The target is a gamma carbonic anhydrase family protein.

Target sequence: MIQTYRNHTPRIDATCFVADNATIIGDVTMKADASVWFGSVIRGDKDHIEIGEGSNIQDNCTLHTDPQHVLTIGKHVTVGHNAILHGCHIEDEVLIGMGAIILNGAHIGSHSIIGAGALVTEHMQIPKNSIVVGCPAKVIKTISAQQIQEIQDNAMHYAQLGKEYKEM

Starting nanobody (VHH), numbered sequentially along the chain: EVQLLESGGGEVQPGGSLRLSCAASGFTMSRYIMHWYRQAPGKQREWVSTIYVGGDTVYAESVKGRFTISRDNAKNTLYLQMSSLRAEDTAVYYCARYDPGMLTLSVWGQGTLVTVKP

Backbone model:
């Protein structure tokens, strides 16, 4: 379901895949080759949500905001199943593990992995190239070159898979 | 069983050319993201090139313009055409498959040695 809220209609690039049972409401922008998968809710009814080029929002995610807490997701970001992103800033080429929770004002630097089930607390600043785990989240080491390639590969895999689902 | 088998390595003079091959068995290569990596003596394994499912290719800056990644779907084989070879290109070259089910590069070949003589 793609729906206008007040005077804000989602702006979704024609190349994007949006699953039939996904919900996208209000002030939301999806850039080229982005995808939103089954059961996800993206609700731009308090502030802007931006989903960058080639980024994938996997099954059953919740993307929301508070006033003055814009949610921005960069290019080639993977948001794993059941993740919750609320008013945070995600730079390019980040992997958000399944079930992770990222709260208002948090900032995730490029080429970072947020481990499955991690809780990134309000206003937490994660440097580029970080491996982050835990509740509350902690940076435990620097990402490897192979892991950066795996982030990029996963994003490209989902972009291609989205094209296949659109042609069904 | 899923396997990758590299070949085509050898000794070459600076400025020379080689073509590496990576034969795949147990899966259809064209449905997977494929990579070339290399490891010079005493160094960490480094990324060289990628070919995506849609056919787009990308290269490490150090090899851009000199190396070409390609694949032959009929032969289920990945290639790395190397030209203008330099001493710093001396390494064991590996092909690797991205496994989307495991979100990792879980399938690697055994490697093939390329030696560029000084």
């Amino acid at each position: 379901m793609i729906q206008t809220y007040r005077n804000h209609t989602p702006r979704i690039d024609a190349t994007c895949f949006v699953a039939d049972n996904a919900t996208i409401i209000g002030d939301v922008t999806m850039k080229a080759d982005a995808s939103v998968w089954f059961g996800s809710v993206i609700r731009g009814d308090k502030d802007h949500i931006e989903i960058g080029e080639g980024s994938n929002i996997q099954d059953n995610c919740t993307l929301h905001t508070d006033p003055q807490h814009v949610l921005t997701i960069g290019k080639h970001v993977t948001v794993g199943h059941n993740a919750i992103l609320h008013g945070c800033h995600i730079e390019d080429e980040v992997l958000i593990g399944m079930g992770a929770i990222i709260l208002n004002g948090a900032h995730i630097g490029s080429h970072s992995i947020i481990g499955a089930g991690a809780l990134v607390t309000e206003h937490m600043q994660i440097p580029k190239n970080s491996i982050v785990v835990g509740c509350p989240a902690k940076v435990i080491k620097t990402i490897s070159a192979q892991q950066i390639q795996e982030i990029q590969d996963n994003a490209m895999h989902y972009a291609q898979l989205g094209k296949e689902y659109k042609e069904m | 069983e899923v396997q990758l088998l590299e070949s085509g390595g050898g000794e070459v003079q600076p400025g020379g050319s080689l073509r590496l091959s990576c034969a795949a068995s147990g899966f259809t290569m064209s449905r997977y993201i494929m990579h070339w990596y290399r490891q010079a003596p005493g160094k960490q394994r480094e990324w060289v090139s990628t070919i995506y499912v849609g056919g787009d290719t990308v290269y490490a800056e150090s090899v851009k313009g000199r190396f070409t990644i390609s694949r032959d779907n009929a032969k289920n084989t990945l290639y790395l055409q190397m030209s203008s070879l330099r001493a710093e290109d001396t390494a064991v070259y590996y092909c690797a498959r991205y496994d989307p089910g495991m979100l990792t590069l879980s399938v690697w070949g055994q490697g093939t040695l390329v030696t560029v003589k000084p």

All structures and binding changes described here are computed predictions, not laboratory measurements.

Q: In the nanobody's CDR3, T104 makes a hydrogen bond to the target's E150. What does T104N do?

A: It is predicted to weaken binding, so the starting design stays. The variant cannot be placed on the target with confidence. Asparagine can also donate a hydrogen bond, but its amide sits farther from the backbone than threonine's hydroxyl and may meet E150 less well.

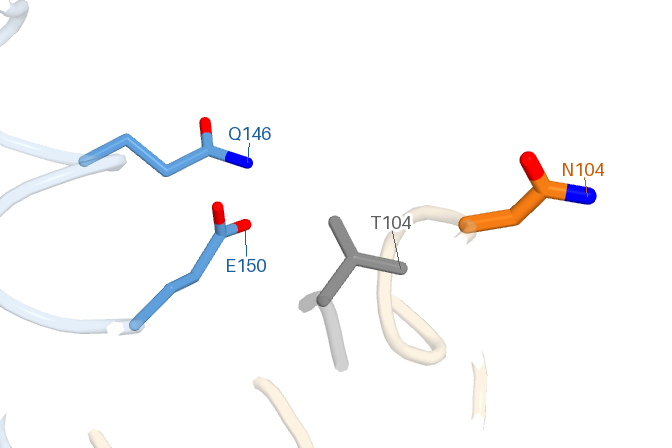
T104N, laid onto the earlier design's pose near target Q146 and E150, with the old side chain gray, the new one orange and target residues blue. Only one of the repeated predictions is pictured each time, with dashes for its possible hydrogen bonds; the discussion ignores those that don't recur across predictions.

Q: I33, in CDR1, packs against the target's D153. Does swapping it for its isomer, I33L, matter?

A: The predicted effect is strongly negative, and I33 is kept. No reliable pose emerges. Since size and hydrophobicity hardly change, the position of the branch probably matters, either for the fit against the target or for the local backbone shape.

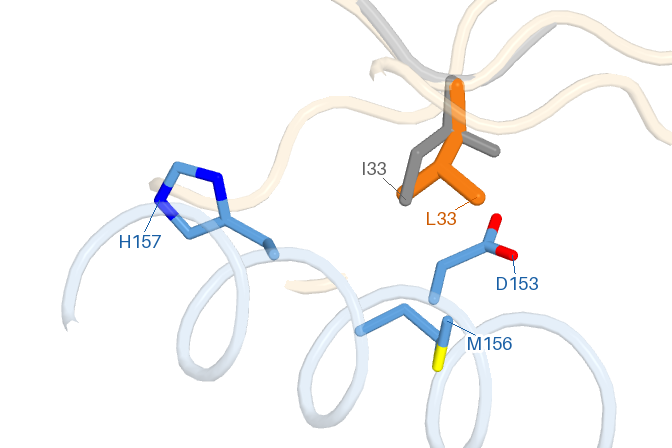
I33L, overlaid on the earlier pose, with target D153, M156 and H157.

Q: Y52, in CDR2, rests on the target's M156. What happens when Y52F removes its hydroxyl?

A: The mutation is expected to reduce affinity greatly, and tyrosine stays. The variant has no dependable placement. Phenylalanine keeps the ring, so packing on M156 does not explain the loss by itself; the hydroxyl seems to contribute something that this contact does not reveal.

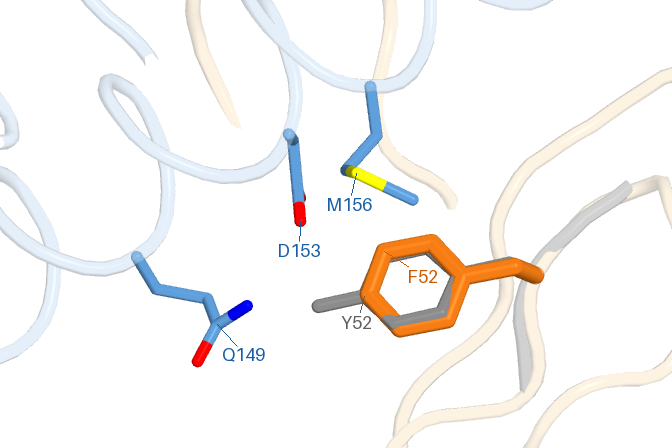
Y52F, overlaid on the earlier pose, with target Q149, D153 and M156.

Q: L103, in CDR3, only grazes the target's E150 and N154. How does L103S fare?

A: It is predicted to strengthen binding, and the variant becomes the best design so far. Serine touches the same residues just as lightly, while the nanobody's framework residue W47 stops packing on target Q149. No new contact explains the gain, but a polar side chain may suit these polar surroundings better than a poorly buried leucine.

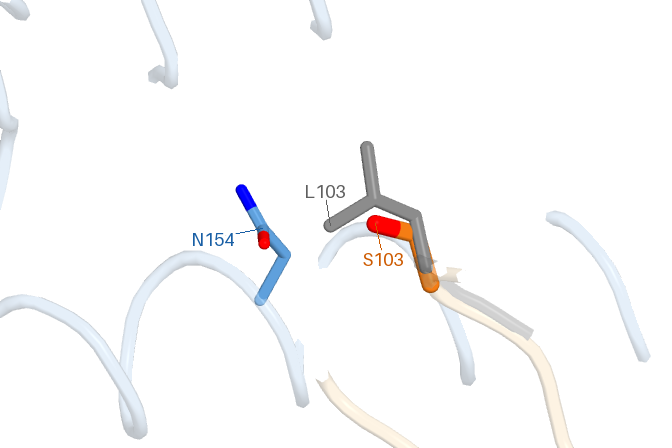
L103S beside target N154.

Q: The new S103 lies at the edge of the target's E150 and N154. What if S103D puts a carboxylate there?

A: A large drop in affinity is expected, so serine is retained. The complex is too uncertain to read contacts from. A likely cause is repulsion between the added negative charge and that of target E150.

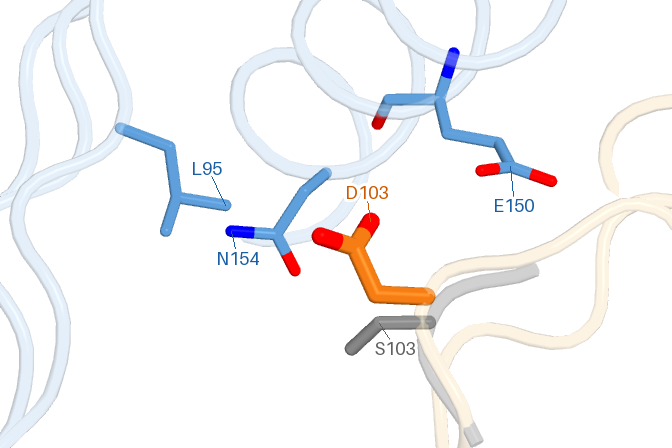
S103D, overlaid on the earlier pose, with target L95, E150 and N154.

Q: Back in CDR2, Y52R replaces the ring lying on target M156 with a long, positively charged side chain. What follows?

A: This mutation is predicted to weaken binding severely and is set aside. It yields no trustworthy pose. With phenylalanine also faring badly, the position appears to need the whole tyrosine, ring and hydroxyl together.

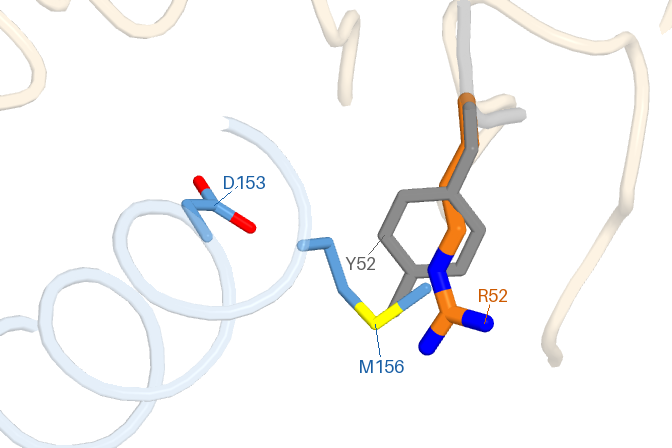
Y52R with target D153 and M156.

Q: V58, also in CDR2, has no steady contact with the target. Does V58R change anything?

A: The predicted effect is positive, and V58R joins L103S in the best design so far. R58 forms a hydrogen bond to target Q152, although the nanobody's I33 loses a packing contact with target H157 in this model. Arginine's length probably lets it reach a polar partner that the short, nonpolar valine cannot use.

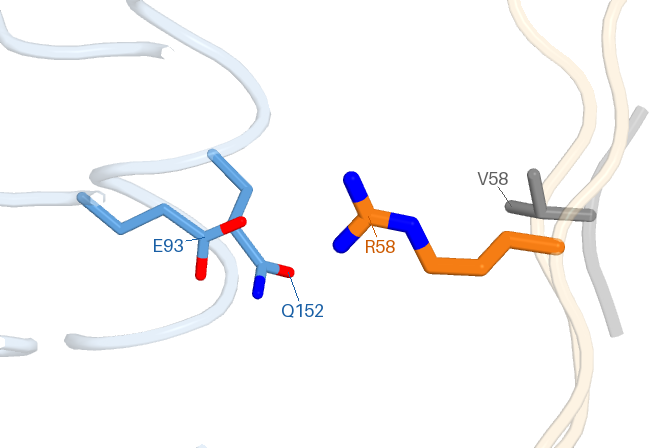
V58R with target E93 and Q152.

Q: M29, in CDR1, makes no lasting contact with the target. What should we expect of M29F?

A: Predicted binding is about the same, and M29 remains. Phenylalanine does not engage the target either, so exchanging one hydrophobic residue for another here presumably leaves the binding surface undisturbed.

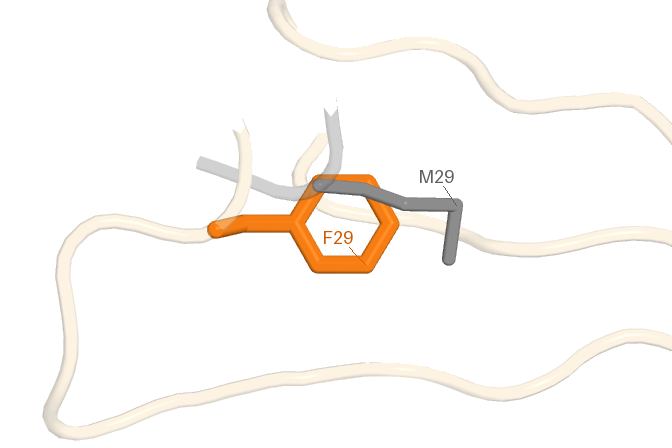
M29F, with no target residue close enough to be drawn.

Q: Y98, in CDR3, lies across the target's E150, D153 and N154. How does Y98R do beside these acidic and polar residues?

A: It is expected to reduce affinity sharply, so Y98 stays. The variant finds no convincing position on the target. Although arginine's charge complements the acids, its flexible chain probably cannot replace the broad, rigid surface of the tyrosine ring.

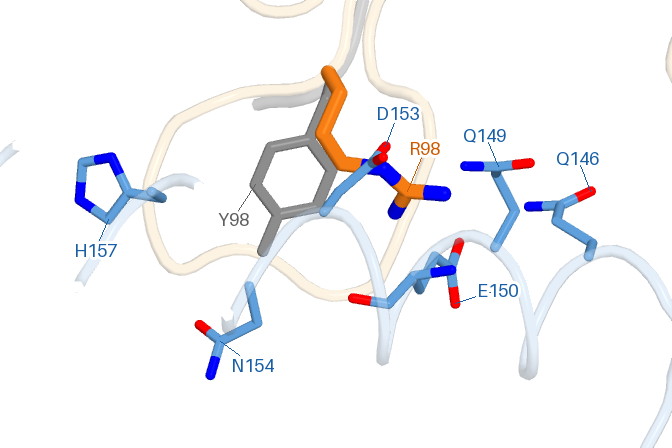
Y98R, overlaid on the earlier pose, with target residues including E150, D153 and N154.

Q: P100, in CDR3, sits against the target's H157. What comes of P100S?

A: The predicted effect is negative and large, and proline is kept. Where the variant would sit is unclear. Proline offers a nonpolar ring for the histidine to lean on and also restricts the loop's backbone, and serine may give up both benefits.

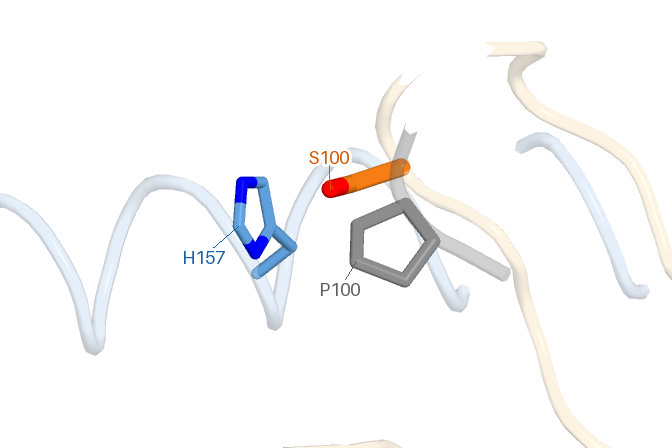
P100S beside target H157.

Q: M102, in the same loop, has no consistent contact with the target. What comes of M102S?

A: It is expected to enhance affinity, making V58R/M102S/L103S the best design so far. S102 makes no steady contact either, but its neighbours shift around target E150: T104 now packs on it instead of hydrogen bonding, and Y98 no longer packs on it. These changes do not clearly explain the gain. Perhaps the loop settles more favorably with a small polar residue here.

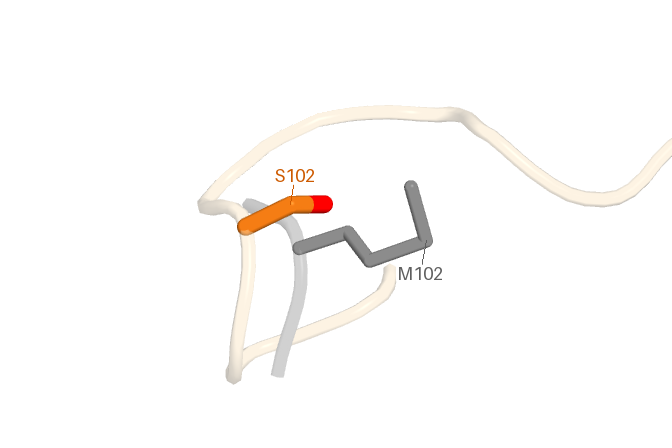
M102S, with no target residue near enough to be shown.

Q: S103 still only brushes the target's E150 and N154. What does the longer, neutral side chain of S103Q bring?

A: The predicted effect is neutral, so serine stays. Q103 does make a hydrogen bond to target N154. That bond may only repay the cost of shedding water and ordering a flexible side chain, so an added contact need not be an added benefit.

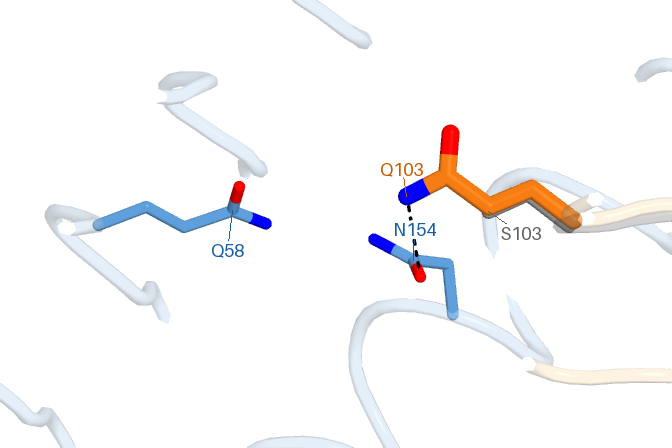
S103Q with target Q58 and N154.

Q: And S103K, which puts a positive charge at that same light contact with target E150 and N154?

A: Expected affinity is essentially unchanged, and serine is again retained. K103 packs against target N154, with no salt bridge to E150. Taken together, the variants suggest that this position prefers a polar residue and tolerates different lengths, provided the charge is not negative.

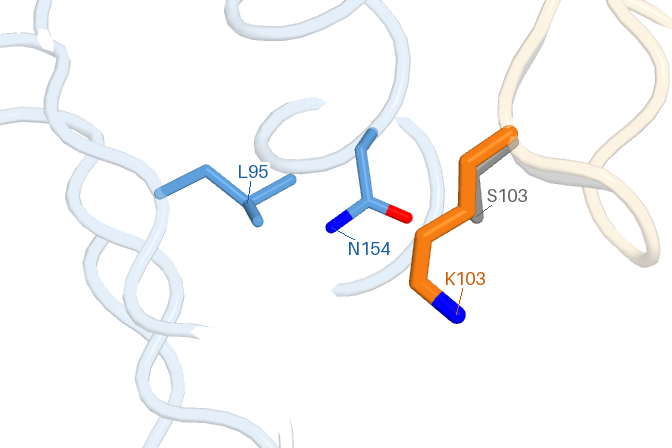
S103K with target L95 and N154.

Q: V53, in CDR2, packs against the target's Q160. What does V53R do?

A: It is predicted to weaken binding greatly, and valine stays. Yet R53 keeps the packing on Q160 and adds a salt bridge to target E164, so the contacts do not account for the result. One possibility is that fitting a bulky, charged residue here costs more than a surface salt bridge returns.

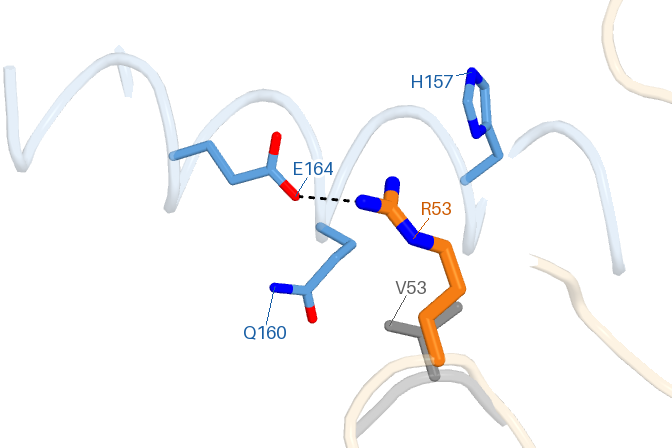
V53R with target H157, Q160 and E164.

Q: L105, in CDR3, nestles against the target's Q146, Q149 and E150, and its backbone hydrogen bonds to E150. How does L105N, similar in size but polar, fare?

A: Affinity is expected to fall steeply, so leucine is kept. No well-defined complex is predicted. Glutamine and glutamate have polar tips but hydrocarbon stems, and leucine probably covers those stems in a way that asparagine cannot.

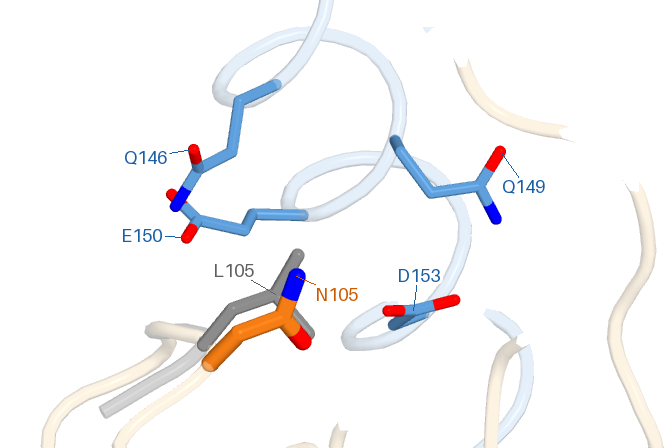
L105N with target Q146, Q149, E150 and D153.

Q: H35, in CDR1, touches the target's Q149 and hydrogen bonds to its D153. What happens when H35F trades one ring for another?

A: The mutation has a strongly negative predicted effect, and histidine remains. The variant's placement is unreliable. Phenylalanine is larger and has no side-chain donor for D153, so it may crowd the site and leave that carboxylate without its partner.

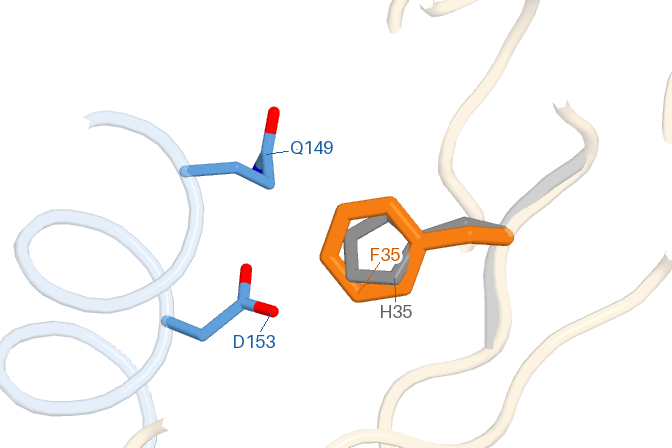
H35F, overlaid on the earlier pose, with target Q149 and D153.

The best design overall is V58R/M102S/L103S. It is predicted to bind far better than the starting nanobody, and its modelled interface is moderately confident.

Final sequence: EVQLLESGGGEVQPGGSLRLSCAASGFTMSRYIMHWYRQAPGKQREWVSTIYVGGDTRYAESVKGRFTISRDNAKNTLYLQMSSLRAEDTAVYYCARYDPGSSTLSVWGQGTLVTVKP

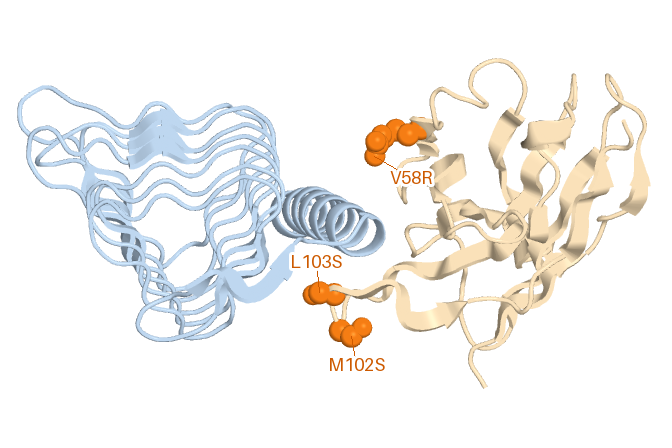
The whole final complex, with the target pale blue, the nanobody pale orange and the side chains changed by V58R/M102S/L103S as orange spheres.

What, then, does this target want from a binder? The predictions favor a close fit along its helical stretch from Q146 to Q160. That surface is largely polar, yet much of the interface rests on nonpolar and aromatic nanobody residues: the branched I33 on target D153 and H157, tyrosine at 52 on M156, the compact V53 on Q160, the P100 ring on H157, and the hydrophobic L105 on Q146, Q149 and E150. They also favor rings that both pack and hydrogen bond, with H35 bonding to target D153 and Y98 to target N154, along with threonine at 104 beside target E150.

Around that core, the predictions favor a long hydrogen bond donor at nanobody position 58 to reach target Q152, serine over methionine at 102, and a polar, non-acidic residue at 103. They argue against aspartate at 103, arginine at 52, 53 or 98, and polar replacements for P100 or L105. Even mutations that look mild, such as I33L, Y52F and H35F, carry a large predicted cost.